The binder, a 124-residue nanobody, covered a mixed surface on a ubiquitin-like domain-containing protein from Pristionchus. The patch ran from an N-terminal loop across a strand to a helix and the loop beyond it, interspersing hydrophobic side chains with acidic ones. All structures and all changes in binding came from computation, not experiment.

Target sequence: MDQLQSSDGVTVKLVLVCGKSASFLFPSTSTAGEITEAVHVDWPSEWEDEKVENSSMLKLIYHGRFLHGSVSLQTLGFEAGSATAMHLVTRESLPQPDSKEKQSNRKQRRCCNCCSLS

Starting nanobody: EVQLVESGGGLVRAGGSLRLSCAASLRSSKFRIRVMGWFRQDPGKEREFVAAIFWFFDDGSYPDSVKGRFTISKDNARNAVYLQMNNLKPEDTAVYYCAVRKRRLTIPGNYDYWGQGTQVTVSS

Predicted starting complex, target first:
């Protein structure tokens, strides 16, 4: 019984930096900001160690680029029945400012899950 | 743990309109609706997706066969969805079912609960 596998939305596989992944279904009109909010509200139990305080700490990466919060799946060319994969990263998980030596200690920010694992 | 009740079906001439309603009666305060949708089926045919609305979003999702003619909407206070069907055609004749997804979708996902259905008949 597979009438649902492609008809009601866009399937997006979200991959975390740690390698965990999960698939979600969104309307093609949803924006990156709405997607991160929806995922935060319905956070997978398998990802409990990676949970963040609020959705503003989440960013989507598609084809190596951060998606602006206003970009919709349909703007990216996806429609109901489409499937894709994106990376979901936490606030400032990218290598960032060369703030002196504590740069080596910005782990909670660069290492997206170090603080949550504590 | 949820009961779905459809209403609003009936007989209408081609070109006419109908508005279907589906109310969800939740038995538990912990039940969370994630998606509500409409499906239709003629005897001897496969069940066909008609419309879905994601509870966290405002927009509906539709197949090409009904896009532009059918509109799904929701009423959060009543835990209800509505299907406005305009410019109806004889091929829209079917039993229409309301359905709910309660689980976070992991692909492939299924709708978890279904209503009993309401007949829509469109005459030439």
């Amino acid at each position: 019984m597979d009438q649902l596998q492609s008809s009601d939305g866009v399937t997006v596989k979200l991959v975390l930096v740690c390698g965990k992944s999960a698939s979600f279904l969104f309307p093609s009109t949803s924006t990156a900001g709405e997607i991160t909010e929806a995922v935060h509200v319905d956070w997978p139990s398998e990802w409990e160690d990676e949970k963040v305080e609020n959705s503003s700490m989440l960013k989507l990466i598609y084809h190596g680029r951060f998606l602006h919060g206003s970009v919709s799946l349909q703007t990216l060319g996806f429609e109901a029945g489409s499937a894709t994969a994106m990376h979901l990263v936490t606030r400032e998980s990218l290598p960032q400012p060369d703030s002196k030596e504590k740069q080596s200690n910005r782990k909670q920010r660069r290492c997206c899950n170090c603080c949550s694992l504590s | 743990e949820v009961q779905l009740v459809e209403s609003g079906g009936g007989l209408v001439r081609a070109g006419g309109s109908l508005r279907l309603s589906c109310a969800a009666s939740l038995r538990s305060s912990k039940f969370r609706i994630r998606v509500m949708g409409w499906f239709r089926q003629d005897p001897g045919k496969e069940r066909e997706f008609v419309a879905a609305i994601f509870w966290f979003f405002d927009d509906g999702s539709y197949p090409d066969s009904v896009k532009g003619r059918f509109t799904i909407s929701k009423d959060n206070a009543r835990n209800a969805v509505y299907l406005q069907m305009n410019n109806l055609k004889p091929e829209d004749t079917a039993v229409y079912y309301c359905a709910v997804r309660k689980r976070r979708l992991t692909i492939p996902g299924n709708y978890d609960y279904w209503g009993q259905g309401t007949q829509v008949t469109v005459s030439s």

Residues are numbered sequentially along each chain, not by an antibody scheme. Each candidate carried one or two substitutions in the binder and was compared with the incumbent, the best design up to that point.

## Candidate 1

Substituting R to W at position 101, in CDR3, made predicted binding much weaker. R101 had formed a salt bridge with target D8, and with tryptophan the complex could not be modelled reliably. A bulky, neutral ring was probably a poor partner for that carboxylate. The starting design remained the incumbent.

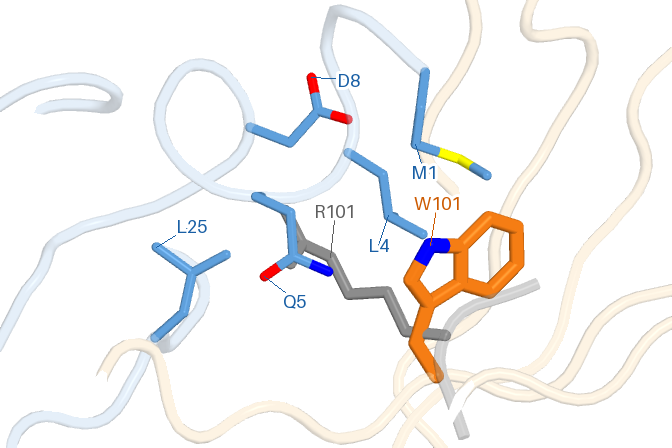
R to W at position 101 near target L4, D8 and L25, with the old side chain gray, the new one orange and target residues blue. Only one of the repeated predictions is pictured each time, with dashes for its possible hydrogen bonds; the description keeps to bonds found in a majority of the models.

## Candidate 2

With L to I at position 105, in CDR3, the modelled interaction got stronger. Leucine had only grazed target S23, F24 and L25, whereas isoleucine rested against F24 and L25. Its branch near the backbone may have suited this hydrophobic stretch of strand better. Although binder R104 lost contact with target D42, this candidate became the incumbent.

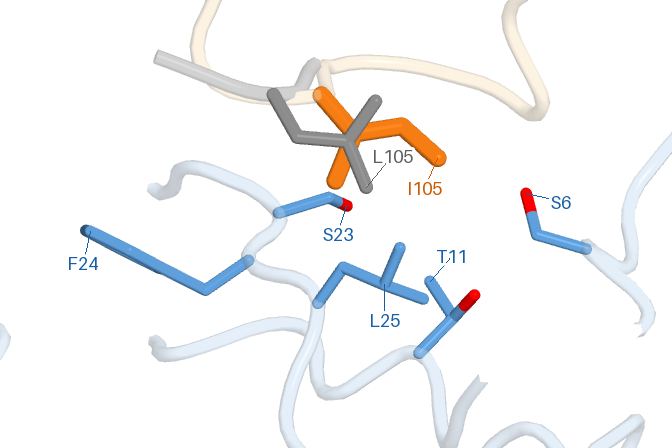
L to I at position 105, with target S23, F24 and L25.

## Candidate 3

D to A at position 59 (CDR2) and R to H at position 104 (CDR3) together strengthened predicted binding. A59 still touched target P27 but lacked the aspartate's hydrogen bond to T29. R104 had lain against target F24 and P44 and paired with E46. H104 instead contacted F26 and hydrogen-bonded to L25 and D42, partly through its own backbone.

Binder R103 gained a salt bridge with target D42, I105 exchanged target L25 for A22 and P44, and F56 left target V41. CDR3 may have settled more snugly along the strand, though neither substitution was tested alone. Both were carried forward.

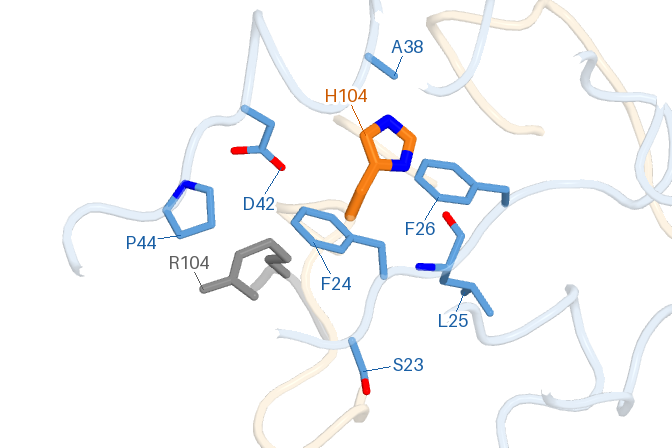
R to H at position 104, with target F24, L25, F26, D42 and P44.

## Candidate 4

R to H at position 101, combined with I to L at position 105, left the modelled interaction much weaker. H101 touched target L4, giving up the D8 salt bridge and a contact with L25. The binder moved: L105 traded target A22, F24 and P44 for F26 and a backbone hydrogen bond with L25, a bond that H104 lost. The bridge from binder R103 to target D42 also broke. Either substitution could have contributed, and neither was kept.

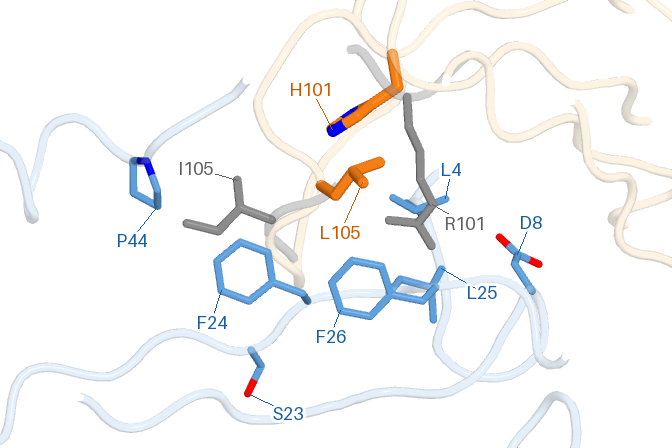
R to H at position 101 and I to L at position 105, with target L4, D8, F24, L25 and F26.

## Candidate 5

Predicted binding was much weaker after R to Q at position 101. Glutamine made no lasting contact with the target, where arginine had reached both D8 and L25. The binder sat differently, and its H104 lost target F26. Since glutamine is polar but neutral, the result suggested that D8 called for a positive charge, arginine's reach, or both. R101 stayed.

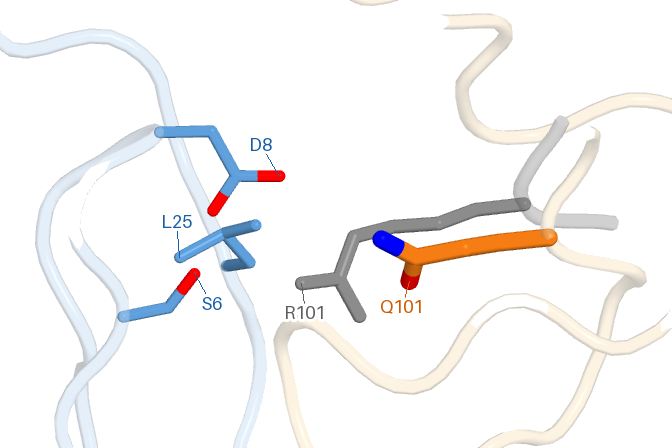
R to Q at position 101, with target S6, D8 and L25.

## Candidate 6

Y to F at position 111, in CDR3, greatly weakened the modelled interaction. Tyrosine had lain against target D8 and hydrogen-bonded to it, while phenylalanine lay against Q3 and L4 instead. Only the hydroxyl had been removed, which implied that it held the ring at D8. The incumbent was unchanged.

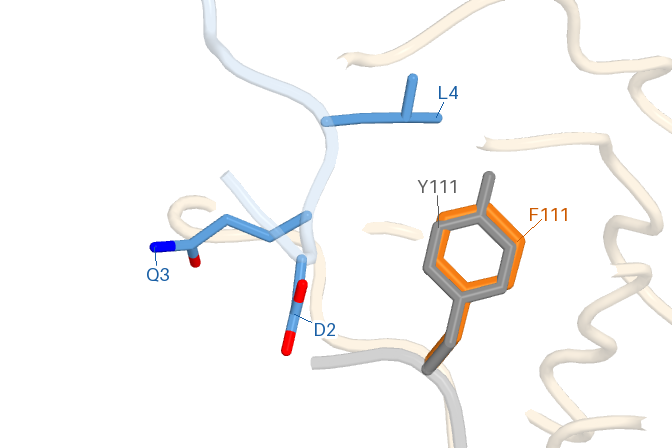
Y to F at position 111 near target D2, Q3 and L4, with the old binder laid onto the new pose.

## Candidate 7

For F to I at position 57, in CDR2, predicted binding was much weaker. F57 had nestled between strand and helix, touching target F26, P27, S30, E34 and A38. With isoleucine, no dependable binding arrangement emerged. Hydrophobicity alone was apparently insufficient at a site that accommodated a broad, flat ring. The substitution was dropped.

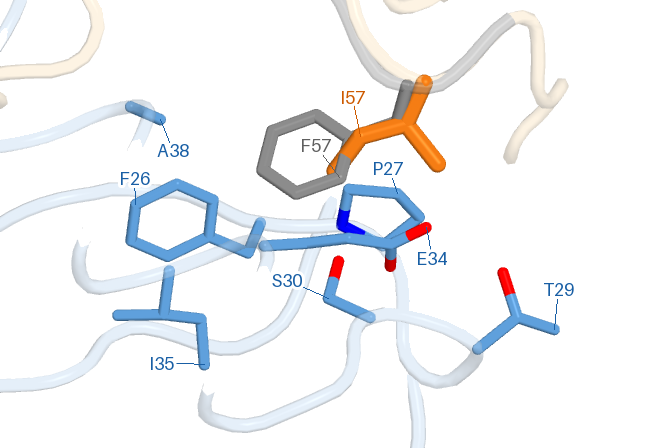
F to I at position 57, with target F26, P27, S30, E34 and A38.

## Candidate 8

Pairing V to P at position 35 (CDR1) with F to V at position 57 produced a much weaker modelled interaction. V35 had only brushed target D8, while F57 had been well seated against the helix. The new complex was too uncertain to assign contacts. Losing the ring might have sufficed, although proline could also have distorted the binder's backbone. Both were discarded.

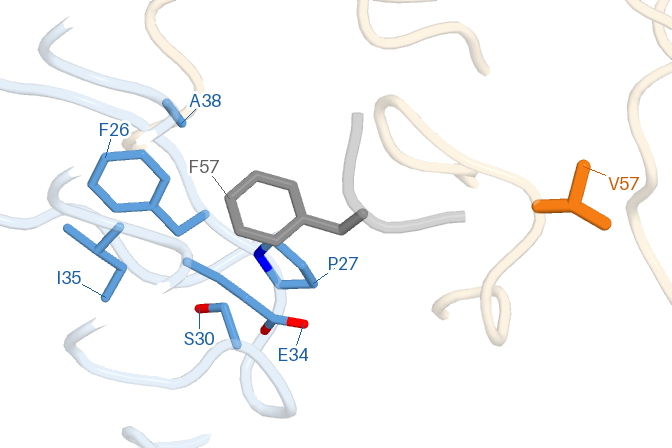
F to V at position 57 near target F26, P27, E34 and A38, with the variant laid onto the earlier design's pose.

## Candidate 9

T to V at position 106 and P to N at position 108, both in CDR3, gave stronger predicted binding. V106 still touched target S23 and kept their backbone-to-backbone hydrogen bond, but lost threonine's additional bond to S23 and its contacts with F24 and L25. P108 had made no consistent contact, and N108 only skimmed target L4. Binder R34 added close contact with target D42. These contacts did not readily explain the gain. The pair entered the incumbent.

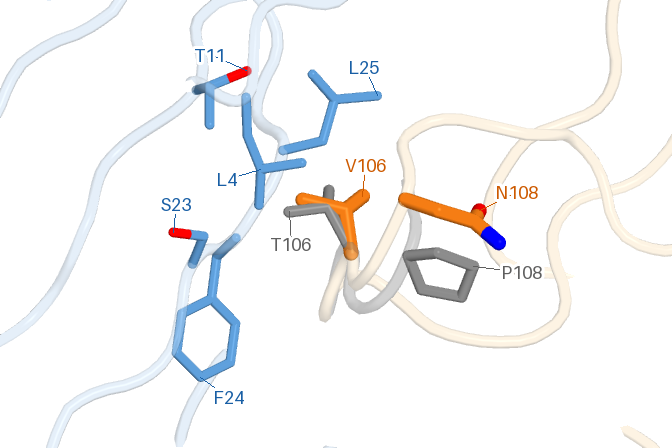
T to V at position 106 and P to N at position 108, with target L4, S23, F24 and L25.

## Candidate 10

The modelled interaction became much weaker with A to Y at position 52 and F to L at position 56, both in CDR2. A52 had sat at the fringe of target D8, and F56 against E37 and A38 on the helix. The candidate could not be placed on the target with confidence. Crowding by tyrosine and reduced helix coverage by leucine were both plausible causes. Neither substitution was retained.

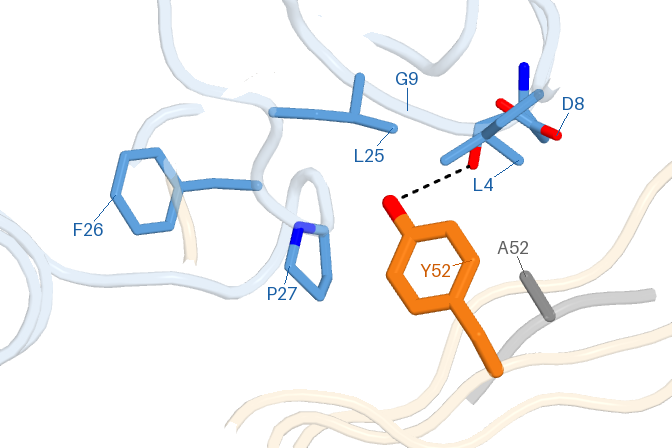
A to Y at position 52, with target D8, G9, L25 and P27.

## Candidate 11

F to Y at position 54 (CDR2), together with G to I at position 109 (CDR3), sharply weakened predicted binding. Y54 preserved the ring's contacts with target D8, L25, F26 and P27 and added hydrogen bonds to D8 and G9. Position 109 stayed peripheral, near target D2 rather than L4 and S6. However, binder R101 lost its salt bridge with D8, perhaps because the new hydroxyl competed for that residue. The incumbent stood.

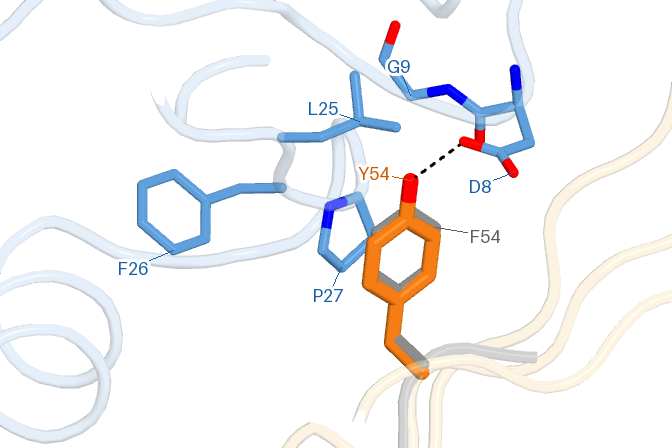
F to Y at position 54, with target D8, G9, L25, F26 and P27.

## Candidate 12

With F to K at position 57 and R to F at position 103 (CDR3), predicted binding was much weaker. K57 formed a salt bridge with target E34 and touched P27 and T29, but abandoned F26, S30 and A38. F103 scarcely reached target D42, which arginine had held through a salt bridge and a hydrogen bond. Binder F56 also left the helix. The new charge pair evidently did not offset these losses, and both substitutions were rejected.

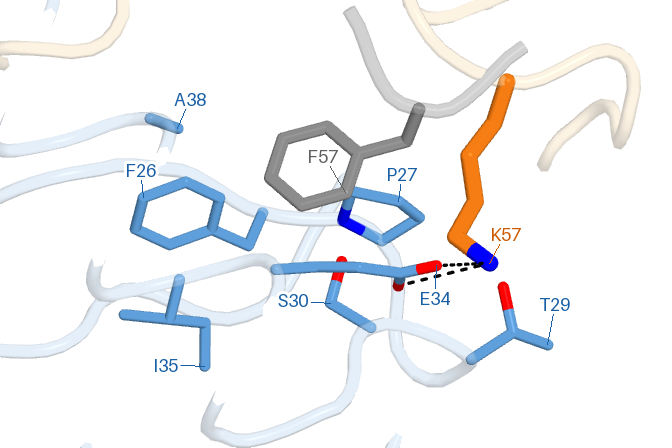
F to K at position 57, with target F26, P27, T29, E34 and A38.

## Candidate 13

R to F at position 34 (CDR1) and V to S at position 106 made the modelled interaction much weaker. F34 merely grazed target L25 in place of arginine's salt bridge with D42, and S106 no longer held target S23. Binder R103 also lost its bridge to D42, and H104 its backbone bonds to L25 and D42. CDR3 appeared to have loosened, though the cause could not be assigned to one substitution. Neither was kept.

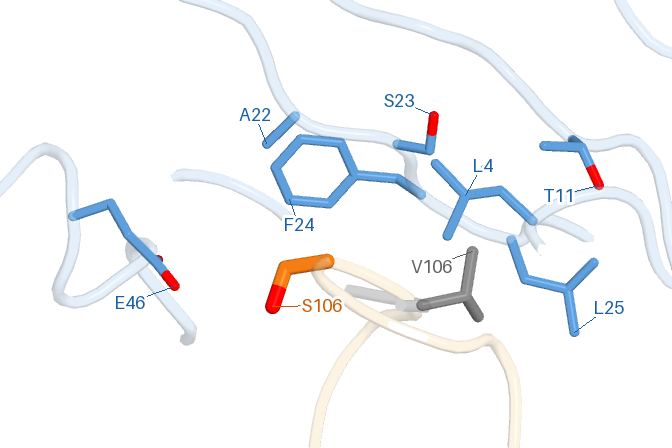
V to S at position 106, with target A22, S23, F24 and L25.

## Candidate 14

After F to G at position 57, predicted binding fell steeply. Of the ring's contacts, only a faint one with target E34 survived. The binder repositioned, with F54 losing target D8 and L25, and F56 losing E37. The ring therefore seemed to help seat its CDR2 neighbours as well. F57 was retained.

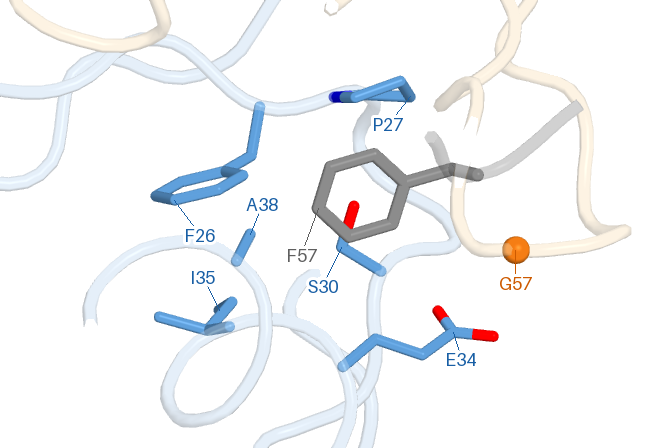
F to G at position 57, with target F26, P27, S30, E34 and A38.

## Candidate 15

Combining R to E at position 103 with Y to M at position 111 gave a much weaker modelled interaction. E103 had little contact with target D42, as expected when like charges replace a salt bridge. M111 lay against target L4 instead of bonding to D8, and binder R101 lost both D8 and L25. Disruption at both aspartates probably explained the result. The incumbent held.

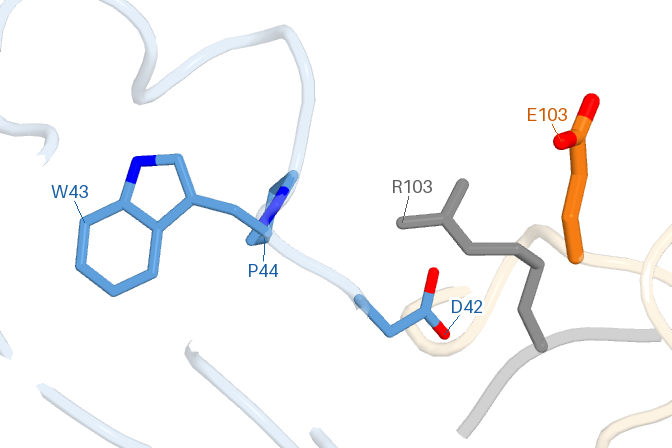
R to E at position 103, with target D42, W43 and P44.

## Candidate 16

F to Y at position 56, with R to M at position 101, left predicted binding much weaker. Y56 kept the contacts with target E37 and A38 and added a hydrogen bond to E37. M101 still touched target L25 but could not form a salt bridge with D8, and binder R103 lost its bridge to D42. Earlier results pointed to position 101 as the likelier cause, leaving the merit of Y56 unresolved. Both were dropped.

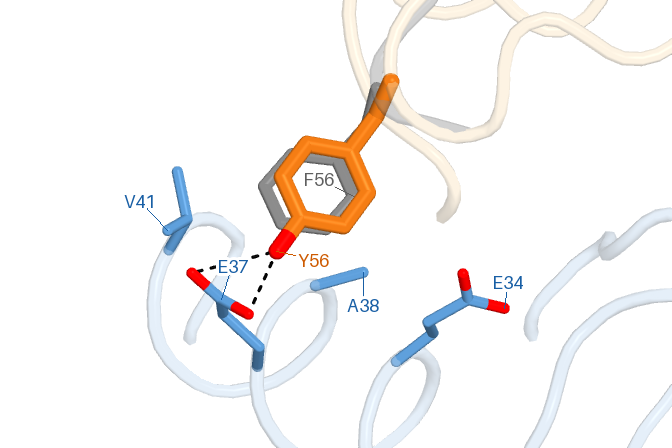
F to Y at position 56, with target E34, E37, A38 and V41.

## The resulting design

Candidate 9 was the best overall, with a confidently modelled interface and much stronger predicted binding than the start. It carried A59, H104, I105, V106 and N108.

Final nanobody: EVQLVESGGGLVRAGGSLRLSCAASLRSSKFRIRVMGWFRQDPGKEREFVAAIFWFFDAGSYPDSVKGRFTISKDNARNAVYLQMNNLKPEDTAVYYCAVRKRHIVINGNYDYWGQGTQVTVSS

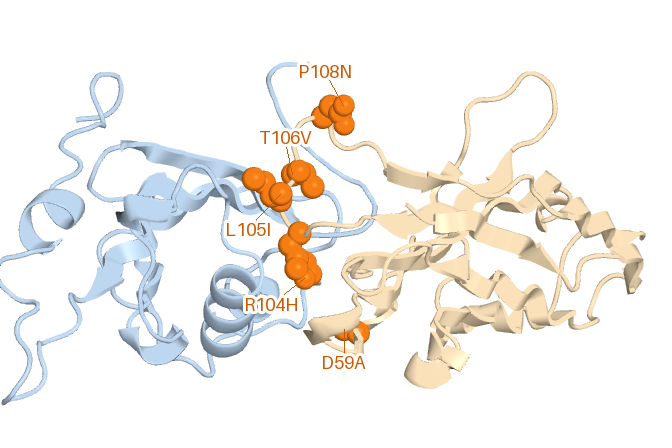
The final complex, with the target pale blue, the binder pale orange and side chains that differ from the start as orange spheres.

## What the target wanted

The predictions favored positive partners for two target aspartates: binder R101 for D8, supported by the hydroxyl of Y111, and binder R34 and R103 for D42. Between the target's strand and helix, they favored the aromatic ring of binder F57, flanked by F54 over target L25 to P27 and F56 on the helix. Along the strand, the preferred CDR3 made backbone hydrogen bonds through H104 and V106, with β-branched I105 against target F24 and P44. Of the five retained substitutions, only I105 was tested alone.

The predictions argued against neutral residues at binder position 101, loss of the hydroxyl at 111, and non-aromatic residues at 57. Replacing R34 or R103 also fared poorly, though only in paired substitutions. New hydrogen bonds or charge pairs did not rescue candidates that gave up the established salt bridges.